# Shaping a nanobody interface with stage V sporulation protein S

The target is bacterial stage V sporulation protein S: MEKVLKVSSKSNPASVAGAIAGIIHERGNTEIQVIGAGALNQAIKAIAIARGFVAPSGINLVFIPAFRDVKVNNESRTAIKLIINSRKRR

The starting nanobody, numbered sequentially rather than by an antibody scheme, is: QLQLVESGGGLVQAGGSLRLSCTASGSSSRQGWFRQGPGKEREFVAVIITSTGRTYYVDSVKGRFTISRDNAKNTLYLQMNSLKSEDTAVYYCAASGPGEVDMEYWGKGTRVTVSS

Predicted structure:
């Protein structure tokens, strides 16, 4: 199952962080998709919190932002993907 | 539709303990507890990942609260120890489906009051 997590401006960052941490513990990577500044803010906060959730497991999270065009009702919209990967602490 | 029913709330003195229960009518990928104190926004407390049993907590409750599940009874628990007055809130059980980041299903809440 592909895990592209769609975060909105109304998402609770800690709840999203739980989802991120769960997937990271299972598969080591995931992606977040956001449209707009409010959603991006919640997603970044969620990643910051998720780093705390996975730190006891020796996992360090990193992410790379990328633009992605998506179709909503046959109209193109620009989204940002946050490509999240785990690294073992050395 | 997934139905969630909380129970176990009540009045307890600071330093005391209380166990909340949440019975679910079906399965979900994540289940958790949120709370809303007087005049405050609803805040995250804890979550359990159904497939792995992994748990995550807000810092303010780490070491004091334990989230767990009884899969046979389809029941979620929150064991609350060393309760403080700031833990006073309505506690909500919540659940999400596979691939969802937001909690889609919510119980009606159970009130916990911690007196000094």
């Amino acid at each position: 199952m592909e895990k592209v997590l769609k975060v909105s401006s109304k998402s609770n960052p800690a709840s999203v962080a739980g989802a991120i941490a769960g997937i990271i513990h299972e598969r080591g990577n995931t992606e977040i998709q956001v449209i707009g500044a409010g959603a991006l803010n919640q997603a970044i906060k969620a990643i910051a919190i998720a780093r705390g959730f996975v730190a006891p497991s020796g996992i360090n999270l990193v992410f790379i932002p990328a633009f992605r065009d998506v179709k909503v009702n046959n109209e193109s919209r620009t989204a940002i993907k946050l490509i999240i990967n785990s690294r073992k602490r050395r | 539709q997934l139905q969630l029913v909380e129970s176990g709330g009540g009045l307890v003195q600071a330093g005391g303990s209380l166990r909340l229960s949440c019975t679910a009518s079906g399965s979900s990928s994540r289940q958790g507890w949120f709370r809303q104190g007087p005049g405050k926004e609803r805040e995250f407390v804890a979550v359990i990942i159904t497939s792995t049993g992994r748990t995550y907590y807000v810092d303010s409750v780490k070491g004091r609260f334990t989230i767990s599940r009884d899969n046979a009874k389809n029941t979620l628990y929150l064991q609350m120890n060393s309760l403080k007055s700031e833990d006073t809130a309505v506690y909500y059980c919540a659940a999400s489906g596979p691939g969802e980041v937001d909690m889609e299903y919510w119980g009606k809440g159970t009130r916990v009051t911690v007196s000094s």

All structures and binding effects here are computed rather than measured, and they may be mistaken.

## The CDR3 loop

What does V101→P do in the binder's third binding loop, CDR3? It is predicted to destabilize the complex. Valine rests against target L5, V7 and V16, while proline gives up V7 and adds a backbone hydrogen bond to target S15. Binder R54 gains a bond to target S57, but binder R30 and Y56 lose theirs to the target backbone, so the rigid ring may shift the wider fit. The starting design remains the parent sequence, the best so far and the basis for the next candidate.

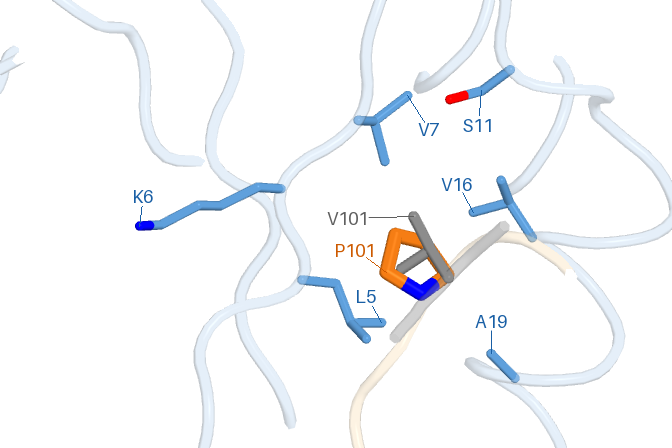
V101→P is shown near target L5, V7 and V16, with the old side chain gray, the new one orange and target residues blue. The close-ups each come from a single predicted structure, whose polar contacts are dashed; the description keeps to bonds found in a majority of the models.

How does the neighbouring mutation E100→S fare? Predicted affinity is higher, and S100 enters the parent sequence. Neither side chain makes lasting contact with the target, but binder V101 gains a backbone hydrogen bond to target S15. The benefit is probably indirect, arising from how the loop settles.

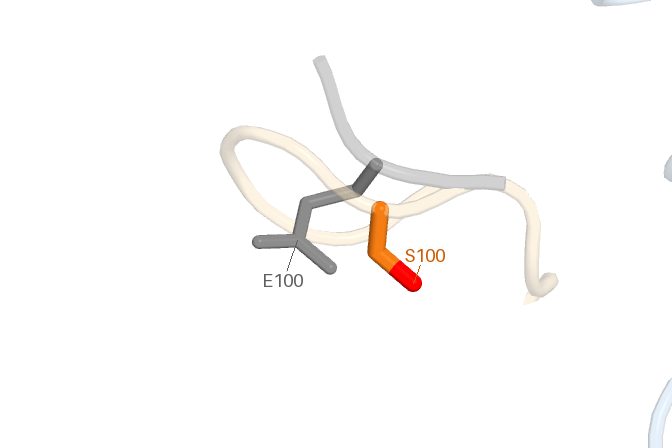
E100→S is shown with no target residue close enough to draw.

## Loops facing the target's helix and N-terminal segment

What follows from I49→W + P98→M + G99→Y, spanning CDR2 and CDR3? Predicted affinity is about the same, so the parent sequence stays. Where isoleucine only grazes the target helix, W49 lies against A19, G22 and I23 and hydrogen-bonds to the G18 backbone. M98 newly reaches target I23, E26 and R27, and Y99 meets target E2, K3 and I23. Binder R30, however, loses its hold on target S15 and A19, which may offset these gains.

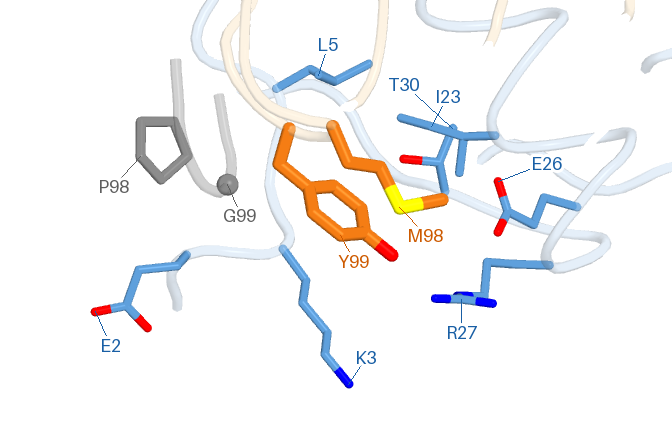
G99→Y and P98→M appear near target K3, I23, E26 and R27, with the old binder laid onto the new pose.

How does the complex respond to I49→R + R54→T + M103→I? This candidate is predicted to destabilize it greatly. In the parent sequence, R54 leans on target H25, while I49 and M103 only brush the helix. The candidate cannot be placed reliably on the target, so no single mutation can be blamed.

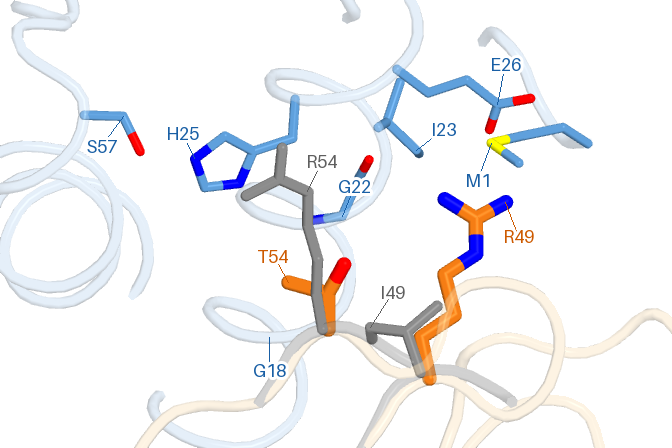
R54→T and I49→R are laid onto the earlier design's pose near target G22, H25 and E26.

What does G99→Y do alone? Predicted affinity is much lower. Glycine skims target E2, but the tyrosine finds no stable partner, and binder Y56 loses its hydrogen bond to the backbone of target A21. Giving up glycine's flexibility may be costly when the new ring has nowhere to rest.

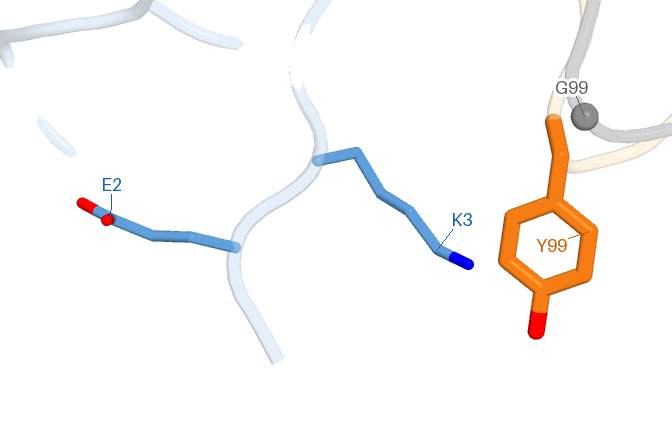
G99→Y is shown beside target E2 and K3.

Where does R30→Y + G99→R + D102→E take predicted affinity? It ends up far lower, with no dependable binding geometry. In the parent sequence, R30 in CDR1 hydrogen-bonds to target S15, and D102 to target S11. Such bonds depend on reach, so even aspartate to glutamate could matter, but the mutations' effects cannot be separated.

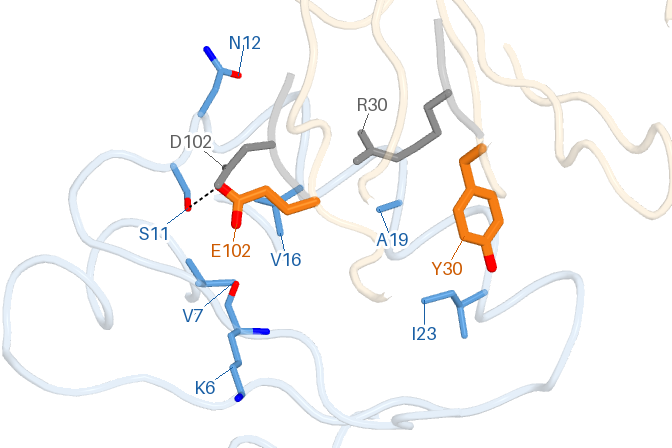
R30→Y and D102→E are shown with target S11, N12, V16 and A19.

What happens with P98→M by itself? It is predicted to destabilize the complex. Neither proline nor methionine engages the target steadily here. Binder S51 gains a hydrogen bond to target E26, while binder Y56 loses its bond to the target A21 backbone. The loop may be losing proline's restraint without any packing in return.

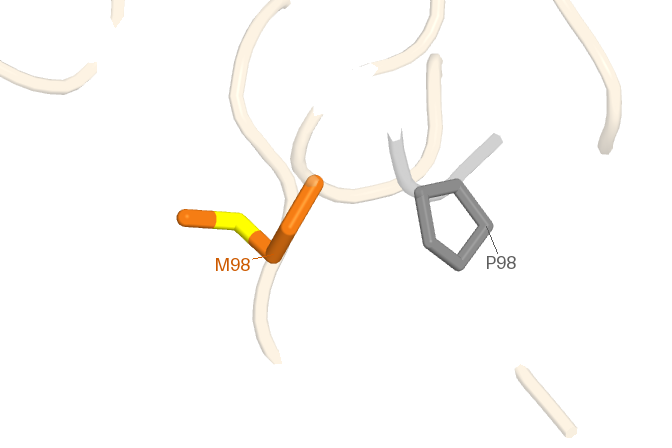
P98→M is shown with no target residue near enough to draw.

Does M103→L, late in CDR3, make a difference? Predicted affinity is much lower. Methionine makes only glancing contact with target S15, yet the leucine candidate has no trustworthy placement. The contacts do not explain this, though methionine might support the loop's shape.

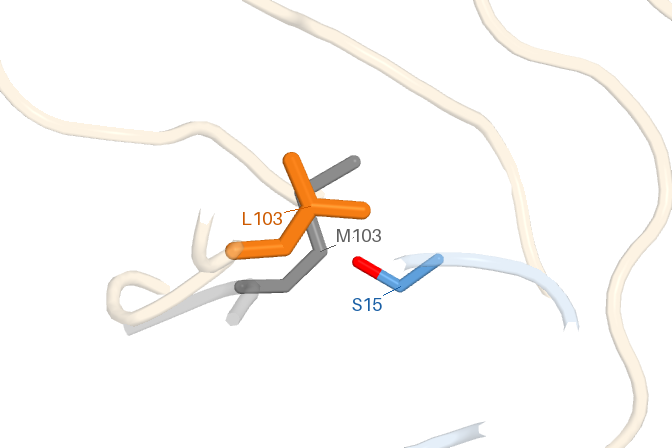
M103→L is laid onto the earlier design's pose beside target S15.

What comes of I49→W + G99→Y + V101→P? Together they are predicted to stabilize the complex, and all three join S100 in the parent sequence. W49 replaces a light touch with packing against target A19, G22 and I23 and a hydrogen bond to the G18 backbone. Y99 meets target K3 and I23 and bonds to R27, while P101 adds target K6 and V7 to valine's contacts. Binder R30 loses its bonds to target S15. Since G99→Y and V101→P were each unfavourable alone in their earlier settings, these residues probably depend on their neighbours.

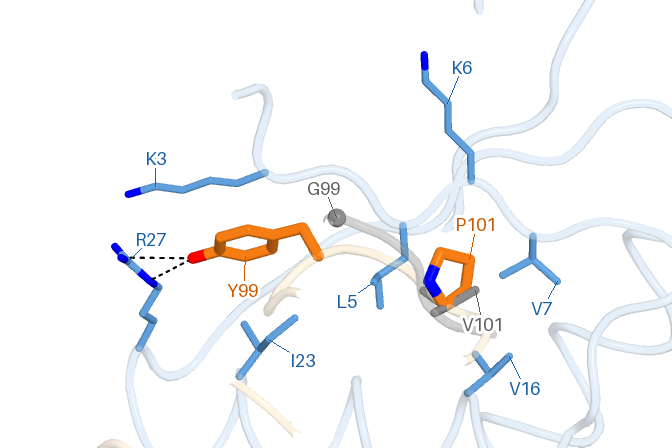
V101→P and G99→Y are shown among target K3, L5, V7, V16, I23 and R27.

How does Q31→M, at the end of CDR1, compare? Predicted affinity is essentially unchanged, and the parent sequence keeps Q31. Neither residue holds a contact with the target, which fits a position with little direct role in binding.

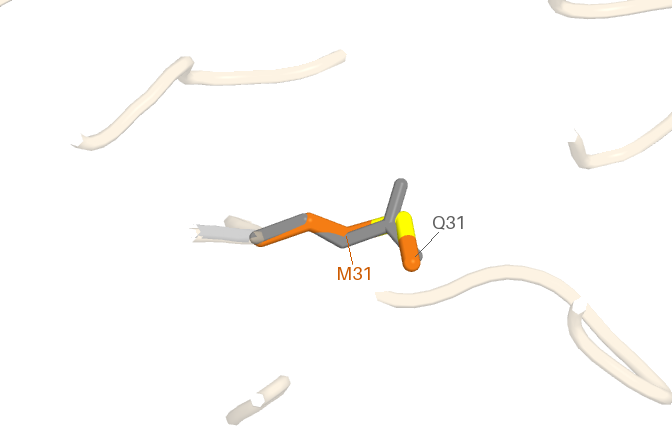
Q31→M is shown with no target residue within drawing range.

What is the effect of S51→N + Y99→W + P101→Q? The set is predicted to destabilize the complex severely. It alters a faint contact with target E26, the tyrosine bonded to target R27 and the proline against target L5, V7 and V16. Polar glutamine may suit that greasy patch poorly, but with simultaneous mutations and no reliable structure, the cause stays open.

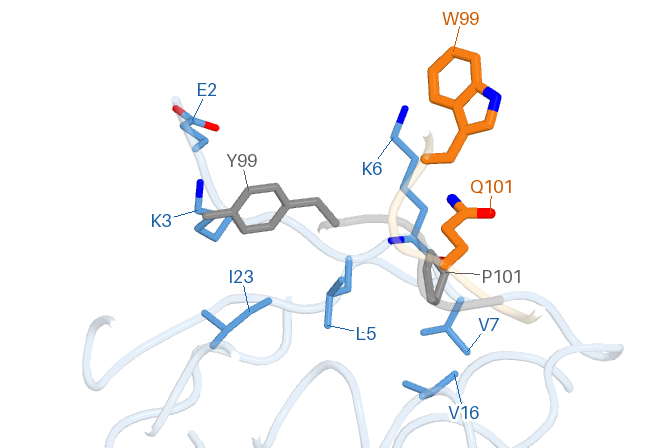
P101→Q and Y99→W are shown with target K3, L5, V7, V16 and I23.

## Binder position 49 and the middle of CDR3

What does W49→Q do opposite the target helix? Predicted affinity is far lower. Glutamine only skims target G22 and E26, losing tryptophan's packing and its bond to target G18. Binder Y56 also loses its backbone bonds to target A21 and G22. Small glycine and alanine residues leave this helix face shallow, which probably favours a broad ring over a flexible polar chain.

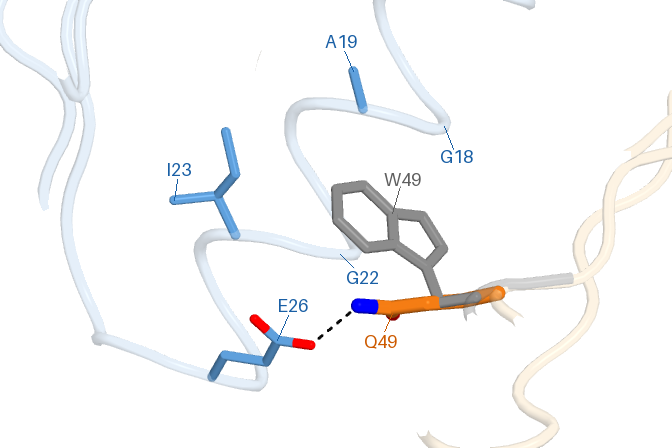
W49→Q is shown against target G18, A19, G22, I23 and E26.

And W49→I, which restores the starting residue? It is predicted to destabilize the complex, though less than glutamine does. Isoleucine keeps only the contact with target G22, and binder Y56 again loses its bonds to the target backbone. This reversal isolates a contribution from W49 and suggests that hydrophobicity alone cannot replace the indole's breadth and hydrogen-bond donor.

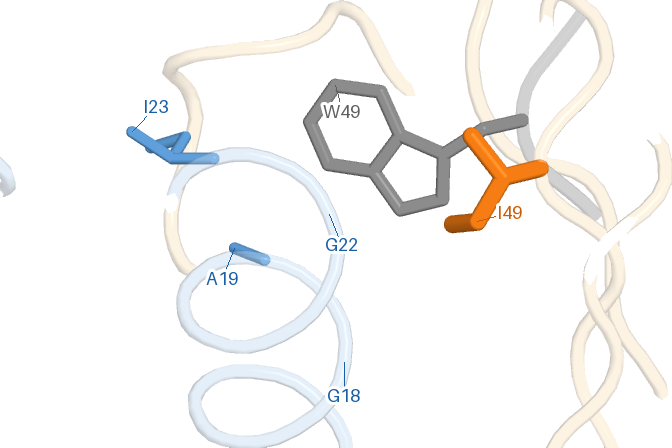
W49→I is shown against target G18, A19, G22 and I23.

How does P101→W fare at the target's hydrophobic patch? The candidate has much lower predicted affinity. Tryptophan retains proline's packing partners, adds target A19, I20, I23 and I32, and bonds to the target L5 backbone. However, the bond to target S15 disappears, and binder Y99 loses target I23 and R27. The bulky ring may crowd its neighbour, so a larger footprint need not mean a better fit.

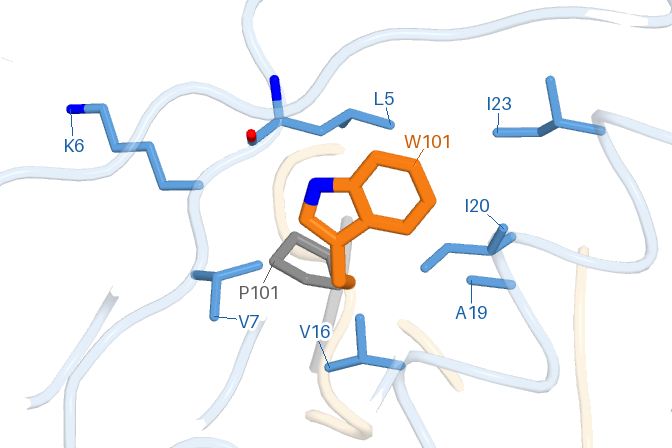
P101→W is shown among target L5, V7, V16, A19, I20 and I23.

What about a charged side chain, with W49→R? It is predicted to destabilize the complex strongly. No credible bound arrangement emerges, so the new contacts are unknown. Arginine can donate hydrogen bonds, but it is probably a poor substitute for an aromatic ring over target A19, G22 and I23.

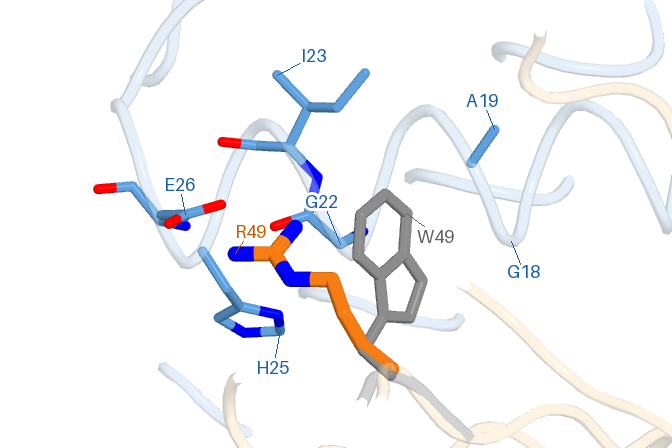
W49→R is laid onto the earlier design's pose near target G18, A19, G22 and I23.

What does P98→M do with W49, Y99 and P101 present? Predicted affinity is higher, and M98 joins the parent sequence. Proline only brushes target I23, whereas methionine lies along I23, E26 and R27. Binder S51 and R54 gain hydrogen bonds to target E26 and S57, although binder Y56 and Y99 lose theirs to target G22 and R27. Methionine seems to need neighbours that bring it to the helix. The earlier I49→W + P98→M + G99→Y candidate had similar M98 contacts without a net gain, and differs only in having V101, which points to a benefit from proline in this setting.

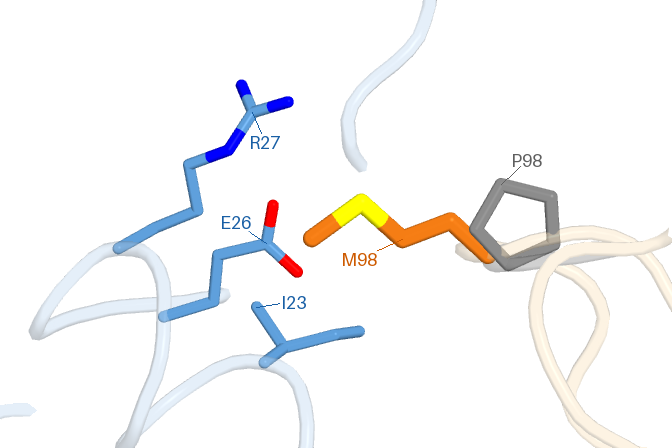
P98→M is shown beside target I23, E26 and R27.

## The CDR2 flank near target H25

What results from R54→S + Y56→S + S100→W? Predicted affinity is much lower. S54 loses arginine's bonds to target H25 and S57, and S56 keeps only target F53 among tyrosine's partners. W100, like serine, hardly reaches target L5 and A19, while binder W49 slips from target A19 and I23 toward G18. The shortened side chains are plausible causes, but this candidate isolates neither.

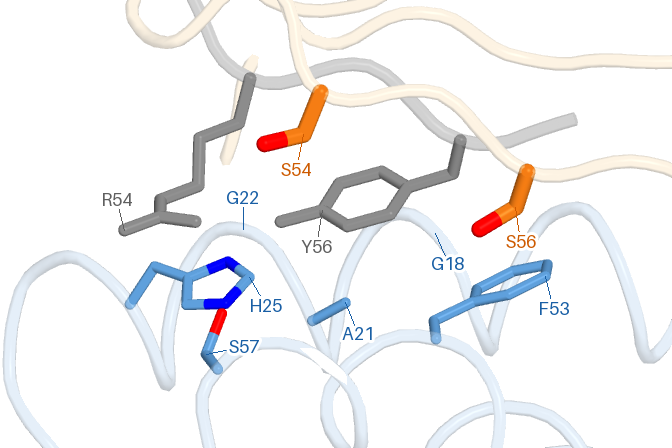
Y56→S and R54→S are shown near target A21, H25, F53 and S57.

How does the single mutation Y56→V turn out? It is predicted to destabilize the complex greatly. Tyrosine sits against target A21, G22, H25 and F53 and hydrogen-bonds to H25 and the A21 backbone. The valine candidate cannot be positioned with confidence, plausibly because it lacks both the ring's reach and the hydroxyl.

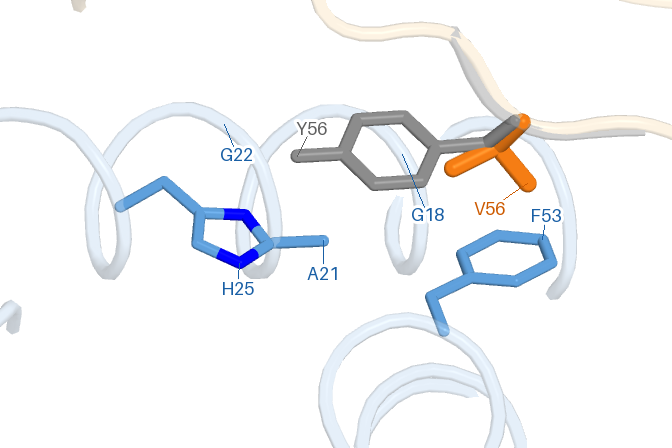
Y56→V is laid onto the earlier design's pose near target A21, G22, H25 and F53.

## What this target wants from a binder

The best design carries I49→W + P98→M + G99→Y + E100→S + V101→P. Its predicted affinity is far higher than the starting design's, and its interface is modelled with confidence.

Its sequence is: QLQLVESGGGLVQAGGSLRLSCTASGSSSRQGWFRQGPGKEREFVAVIWTSTGRTYYVDSVKGRFTISRDNAKNTLYLQMNSLKSEDTAVYYCAASGMYSPDMEYWGKGTRVTVSS

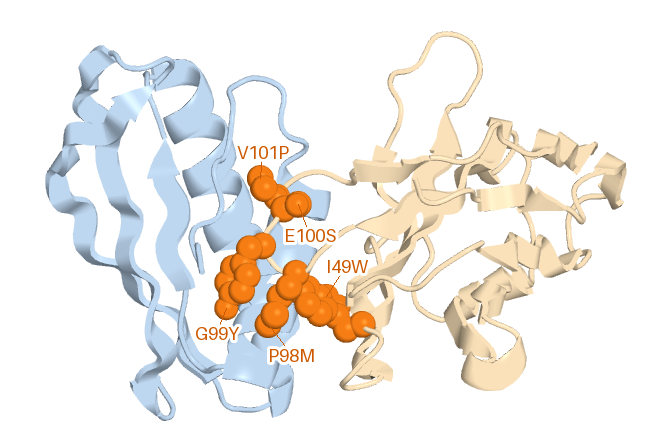
The whole final complex is shown with the target pale blue, the binder pale orange and the side chains that differ from the start as orange spheres.

The predictions favour aromatic side chains that can also hydrogen-bond along the target helix from G18 to H25, namely tryptophan at binder position 49 and tyrosine at 56. In CDR3 they favour a combination: compact P101 on target L5, V7 and V16, Y99 against target K3 and I23, and flexible M98 along target I23, E26 and R27. Serine is preferred to glutamate at binder position 100.

Around this core, binder D102 bonds to target S11, binder S51 to target E26, and binder R54 to target H25 and S57. Binder F34 and F44 cover target S15, and binder R30 meets target A19. None of these supporting residues is tested alone.

The predictions disfavour smaller or charged replacements for W49, short side chains at 56, tryptophan at 101 and leucine in place of M103. They also argue against introducing M98, Y99 or P101 in isolation, since these are favoured in company with one another and with W49.